A nanobody against a CopY family repressor

How does a binder grip a surface where greasy side chains sit among charged and hydrogen-bonding ones? Covering the nonpolar patches can also take water away from their polar neighbours. That was the problem posed by this site on a CopY family transcriptional repressor from Gammaproteobacteria.

The target sequence: MKLGELEKLLLNYLWRVKIANAKQAHLHFEKIRGGTLNTIQSTLDRLYKKGLLSRKKCSHAFAYSPAIERKELLGSLITDITQELAKNDSEAVLEAFVDISSQLDPLSLQRLEDLIASRKNEIIKKDD

The starting nanobody: EVQLVESGGGLVQAGGSLRLSCVASGITIEGLLLAWYRQPPGNERDWVATILNTLTKYADSVKGRFTVSRDNAKNTLYLQMNSLEPEDTATYYCWDDYSDIWGQGTLVTVSS

Predicted structure:
Amino acid sequence: MKLGELEKLLLNYLWRVKIANAKQAHLHFEKIRGGTLNTIQSTLDRLYKKGLLSRKKCSHAFAYSPAIERKELLGSLITDITQELAKNDSEAVLEAFVDISSQLDPLSLQRLEDLIASRKNEIIKKDD
Amino acid sequence: EVQLVESGGGLVQAGGSLRLSCVASGITIEGLLLAWYRQPPGNERDWVATILNTLTKYADSVKGRFTVSRDNAKNTLYLQMNSLEPEDTATYYCWDDYSDIWGQGTLVTVSS
């Protein structure tokens, strides 16, 4: 459910590089935001314990890799937020997505429209 | 002035082999996390392999056929590509995590 700022940054980093140890991740983030190796290590351990990273021991340190794909985690987080904050108001969720999409770039709204059209066809076939 | 220069690309028949090189200047690669990516024609850049010291990881599509390695004395990253398939056709890039620098790329074309 809840991910701290550094946890999100480390997940994005590991989805990009695919494998890293704490020393390498610390070198990456030290030049961007600062921080200590101990903070990076403890955050990687928390992500491992949450099941979001896997690890193996290599030489004298753990190497971490993503245990789930980005799309899978995003779906879980969106579901949690929707259920906690907007479970009675699906229109508010839809309006928020439209507003965010319009702020990103002109093509995002078109892509969202195309996705909506596709899903309406699927929902019509499964209408209760 | 960090630079990465890839070489060793070319035209090769399916089933063949190539070794790509990536020579670094302006930075010492020892101890750094390095990676190979590739961009097939008309597609986005895909991850191929990562190396950190002796630890390596490969994309499923190349596992068992490609080997990433480094020679710290020559400041060079290598990608040995065996059993090449037409789907391996792409421009190959090396990438350095520390400097966030990409090379200019080397084209590999695998003919059937």

Residues are numbered sequentially along each chain, without an antibody numbering scheme. All structures were computed, and every verdict on binding is a prediction drawn from a modelled interface rather than a measurement.

The site comprised a helix running from target Tyr13 to Val17, a loop from Lys18 to Asn21, another helix bearing Gln24, Leu27, His28 and Lys31, and strand residues including Cys58 and Ser65. The nanobody's CDR3 faced the helices, while CDR2 lay over the loop and strands. Each variant was built on the best design so far, the working design, and compared with it.

Y98N, in CDR3, reduced predicted binding. Binder Tyr98 had hydrogen-bonded to target Lys31 through its backbone, which asparagine could also do, yet the variant could not be placed reliably on the target.

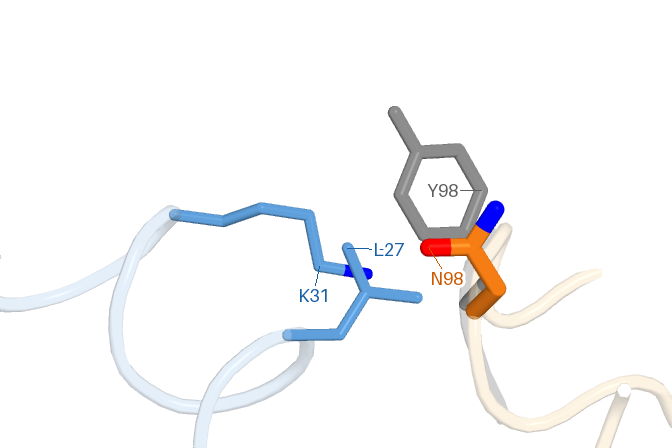
Y98N near target Leu27 and Lys31, with the old side chain gray, the new one orange and target residues blue. The close-ups each come from a single predicted structure, whose polar contacts are dashed; some don't hold up in repeat predictions, and the text doesn't count them.

With L52F, in CDR2, the nanobody was expected to be a weaker binder. Its Leu52 had rested against target Gln24, and no dependable model showed how the larger ring would sit in this background.

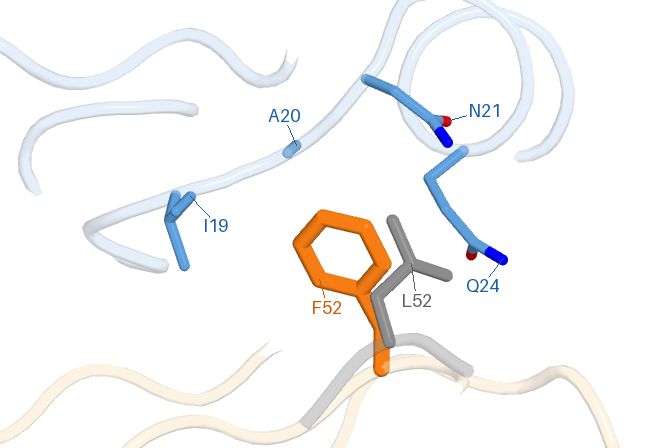
L52F beside target Ile19, Ala20, Asn21 and Gln24.

Y98F also reduced predicted binding, leaving the binding mode uncertain. Only a hydroxyl was removed, and the backbone bond to target Lys31 did not explain why that should matter.

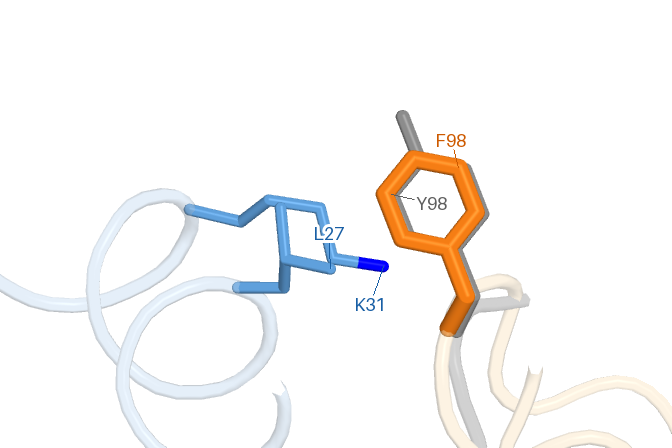
Y98F with target Leu27 and Lys31.

L33D/D97I was expected to bind more weakly and gave no reliable complex. Binder Leu33, in CDR1, had covered target Val17, Ala20 and Gln24, while binder Asp97, in CDR3, hydrogen-bonded to target Tyr13, Gln24 and His28. Putting charge on a largely nonpolar patch or hydrocarbon among polar partners could each have been costly.

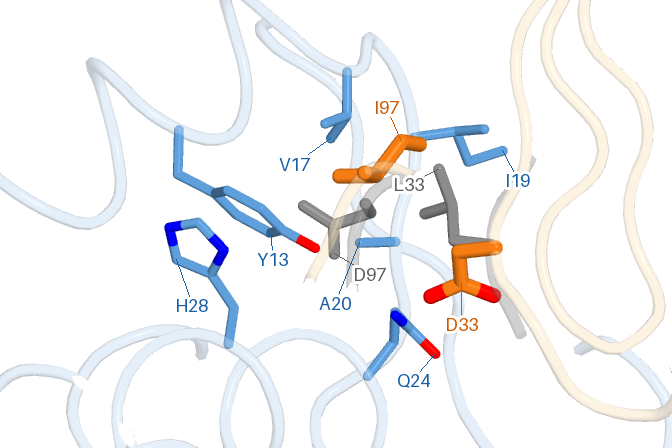
L33D/D97I overlaid on the earlier pose, with target Tyr13, Val17, Ala20, Gln24 and His28.

D97N/Y98N improved predicted binding and became the working design. Binder Asn97 kept the hydrogen bonds to target Tyr13 and Gln24, lost the one to His28, and added one to the Gln24 backbone, plausibly because an amide can donate as well as accept. Binder Asn98 retained the backbone bond to target Lys31. Elsewhere, binder Tyr37, Lys57 and Asp100 gained contacts with target Arg16, Lys18 and His28, respectively. Since Y98N alone had fared worse, D97N appeared to make the difference, though it was never tested alone.

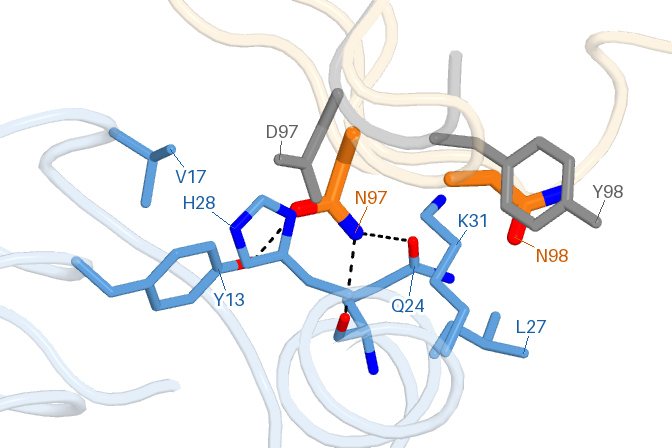
D97N/Y98N among target Tyr13, Gln24, Leu27, His28 and Lys31.

Predicted binding was reduced by N97F, which had no well-defined pose. A phenyl ring could not replace the amide's hydrogen bonds to target Tyr13 and Gln24, a likely reason for the loss.

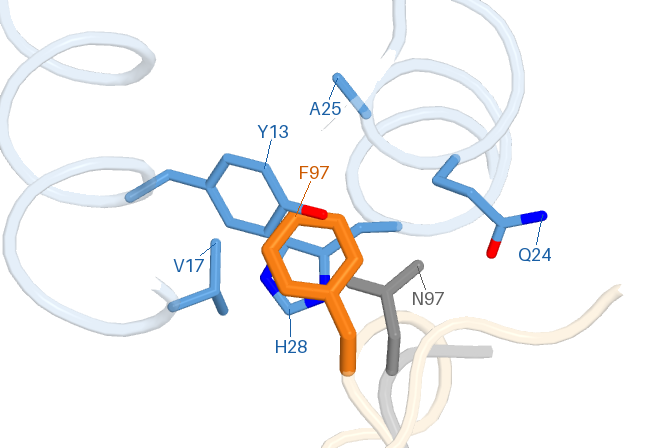
N97F superimposed on the earlier pose, near target Tyr13, Gln24 and His28.

L33F/N98S was expected to be a much weaker binder, with no trustworthy placement. The ring may have crowded the space that leucine filled against target Val17, Ala20 and Gln24, but its effect could not be separated from shortening the residue near target Lys31.

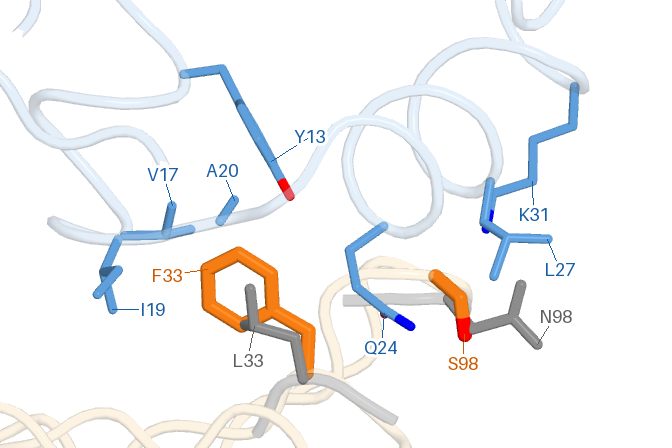
L33F/N98S laid over the earlier pose, with target Val17, Ala20, Gln24, Leu27 and Lys31.

L52H sharply reduced predicted binding. In the working design, binder Leu52 touched target Ala20 and Asn21 as well as Gln24. The variant's pose was unresolved, but a polar ring may have been harder to bury there.

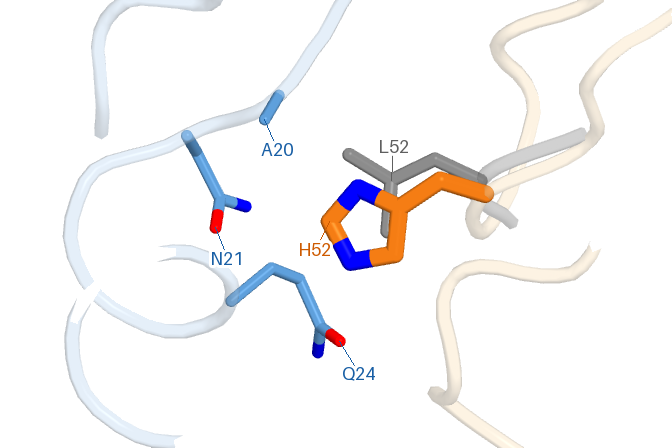
L52H set on the earlier pose, beside target Ala20, Asn21 and Gln24.

For L33S, predicted binding was again greatly reduced, without a settled complex. Small, polar serine probably left target Val17 and Ala20 poorly covered.

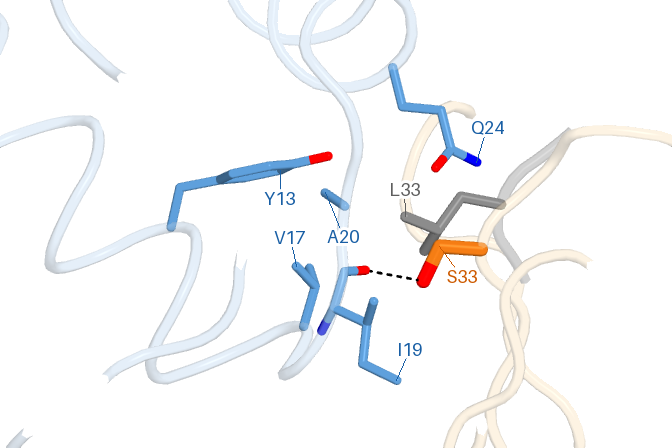
L33S facing target Val17, Ala20 and Gln24.

W95Y/N98Q was expected to bind far more weakly and could not be positioned with confidence. Binder Trp95, in CDR3, had spanned target Val17 and His28, which a smaller ring might do less well. The longer amide near target Lys31 could also have contributed.

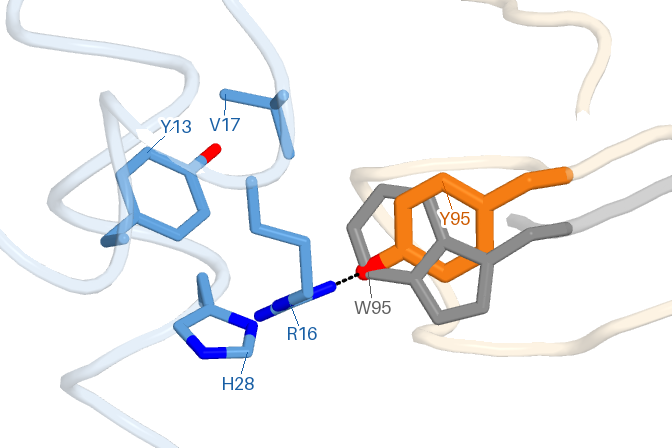
The W95Y substitution with target Tyr13, Arg16, Val17 and His28.

L55N, in CDR2, brought a large reduction in predicted binding and an uncertain pose. Leucine had lain against target Ile19 and Cys58, both nonpolar, and a similarly sized amide presumably suited them poorly.

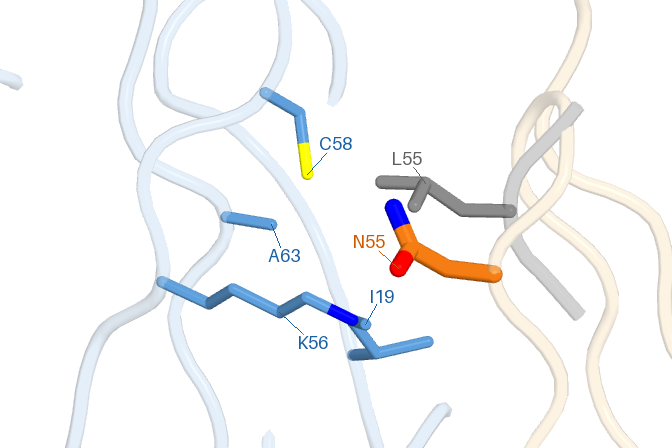
L55N near target Ile19, Cys58 and Ala63.

L52Y was expected to be a far weaker binder. No reliable structure showed why, though tyrosine's hydroxyl may have lacked room or a partner where leucine had met target Ala20, Asn21 and Gln24.

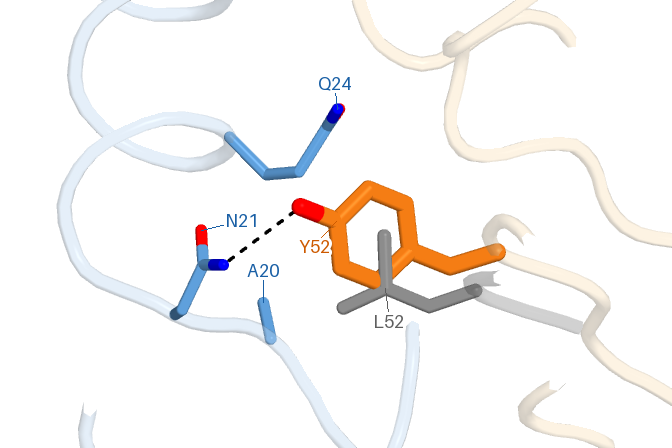
L52Y next to target Ala20, Asn21 and Gln24.

N98D/S99Y reduced predicted binding greatly and left the complex ill-defined. Binder Asn98 had bonded to target Lys31 through its backbone, and binder Ser99 had only grazed that lysine. These contacts did not reveal whether the new charge or the new bulk was responsible.

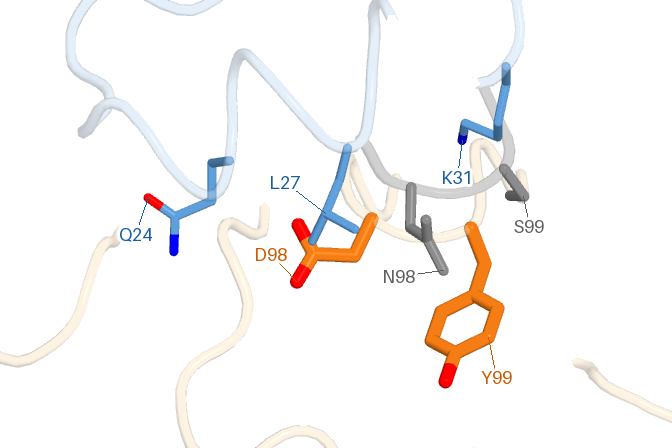
N98D/S99Y with target Gln24, Leu27 and Lys31.

L52F, now made on top of D97N/Y98N, improved predicted binding and was carried forward. The phenyl ring kept leucine's contacts with target Ala20, Asn21 and Gln24 and extended to Ile19. In CDR3, binder Asn97 settled against target His28, and binder Asn98 traded its backbone bond to target Lys31 for contact with Leu27. The same substitution had fared worse in the starting design, so the benefit of a larger nonpolar surface seemed to depend on the residues in CDR3.

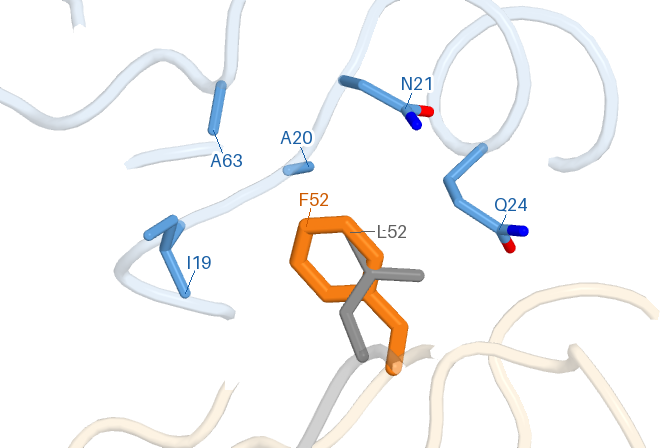
L52F among target Ile19, Ala20, Asn21, Gln24 and Ala63.

L33W was expected to be a much weaker binder and yielded no dependable pose. Binder Leu33 had nestled against target Val17, Ala20 and Gln24, with a backbone hydrogen bond to that glutamine. The indole was probably too bulky for the same space.

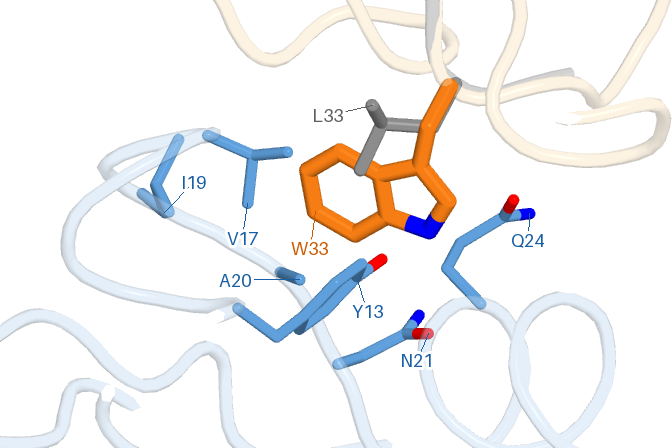
L33W overlaid on the earlier pose, with target Val17, Ile19, Ala20 and Gln24.

With F52V, predicted binding was reduced. Valine reached only target Gln24, giving up Ile19, Ala20 and Asn21, which suggested that coverage of the loop mattered. Binder Asn98 regained its backbone bond to target Lys31, while binder Asn97 no longer rested on target His28.

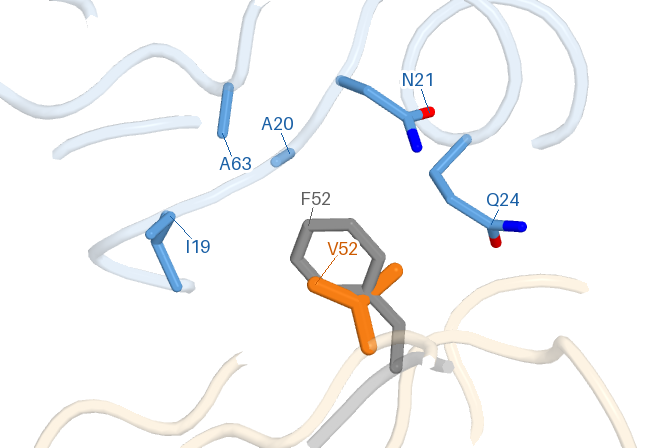
F52V near target Ile19, Ala20, Asn21 and Gln24.

N53D, in CDR2, greatly improved predicted binding and became the working design. Binder Asn53 had made no lasting contact, and aspartate only brushed target Asn21. Elsewhere, binder Lys57 gained a hydrogen bond to target Ser65, and binder Asn97 lost its bond to the side chain of target Gln24. These small shifts did not explain so large a gain. A negative charge might have suited the lysine-rich target, but the new residue formed no salt bridge.

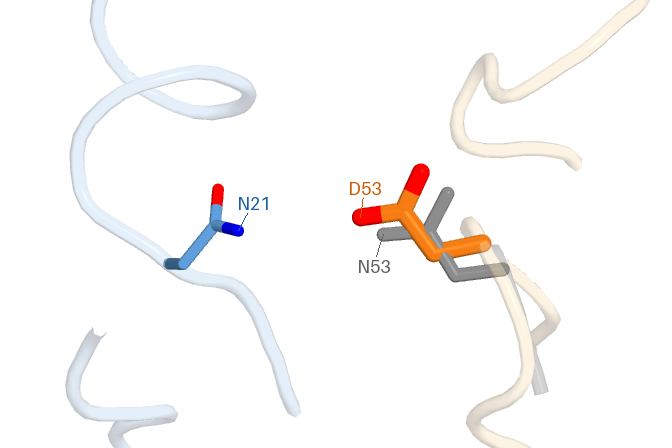
N53D beside target Asn21.

Predicted binding fell steeply with L33M, whose placement was uncertain. Methionine is nonpolar and close to leucine in size, so the fit against target Val17, Ala20 and Gln24 seemed to depend on leucine's branched shape as well as its greasiness.

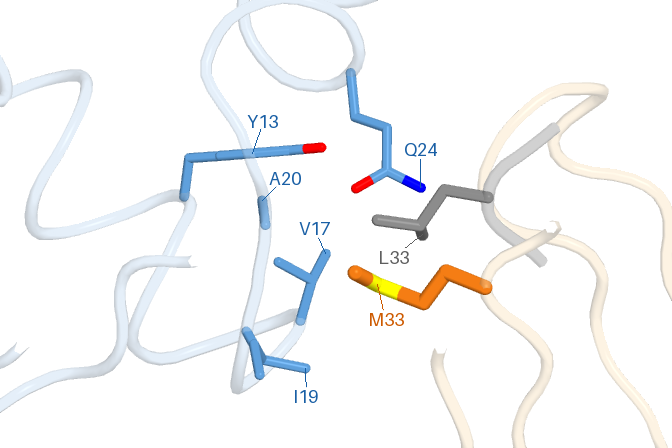
L33M facing target Val17, Ala20 and Gln24.

N98E left predicted binding essentially unchanged and was not kept. Glutamate lay against target Leu27 as asparagine had, with no salt bridge to show for its charge, and binder Gly31 lost a backbone hydrogen bond to target Gln24.

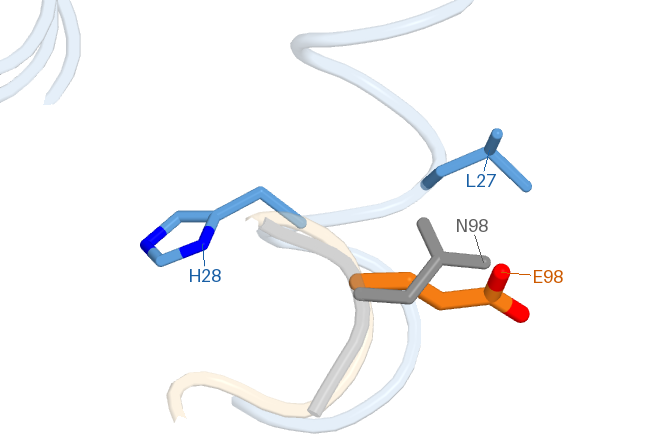
N98E with target Leu27 and His28.

The best design overall carried L52F/N53D/D97N/Y98N. It was expected to be a far stronger binder than the starting nanobody, and its interface was modelled with confidence.

The final sequence: EVQLVESGGGLVQAGGSLRLSCVASGITIEGLLLAWYRQPPGNERDWVATIFDTLTKYADSVKGRFTVSRDNAKNTLYLQMNSLEPEDTATYYCWDNNSDIWGQGTLVTVSS

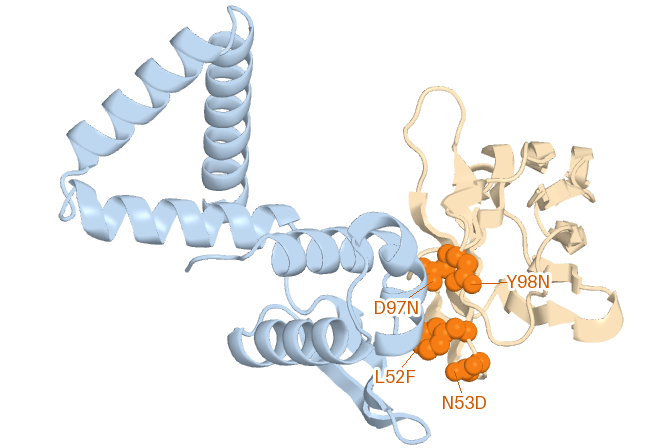
The final complex, with the target pale blue, the binder pale orange and the side chains changed from the start as orange spheres.

What did this target want from a binder? The predictions favored nonpolar side chains of the right shape over the loop and its neighbours. That meant leucine at binder position 33 against target Val17, Ala20 and Gln24, phenylalanine at 52 across target Ile19, Ala20, Asn21 and Gln24, and leucine at 55 against target Cys58. The phenylalanine helped only once CDR3 had changed. Along the helices, they favored asparagine at 97, hydrogen-bonded to target Tyr13 and the Gln24 backbone, with asparagine or glutamate at 98 beside target Leu27. Aspartate was favored at 53, for reasons that remained unclear.

Binder Trp95 covered target Arg16, Val17 and His28, though its replacement was never tested alone. Binder Tyr37, Trp47, Thr50 and Lys57 held the stretch from target Arg16 to Ile19, and binder Asp100 formed a salt bridge with target Arg16, but none of these was varied. The predictions argued against every replacement tried at 33, polar rings or a short side chain at 52, an amide at 55, and hydrocarbon in place of the hydrogen-bonding group at 97.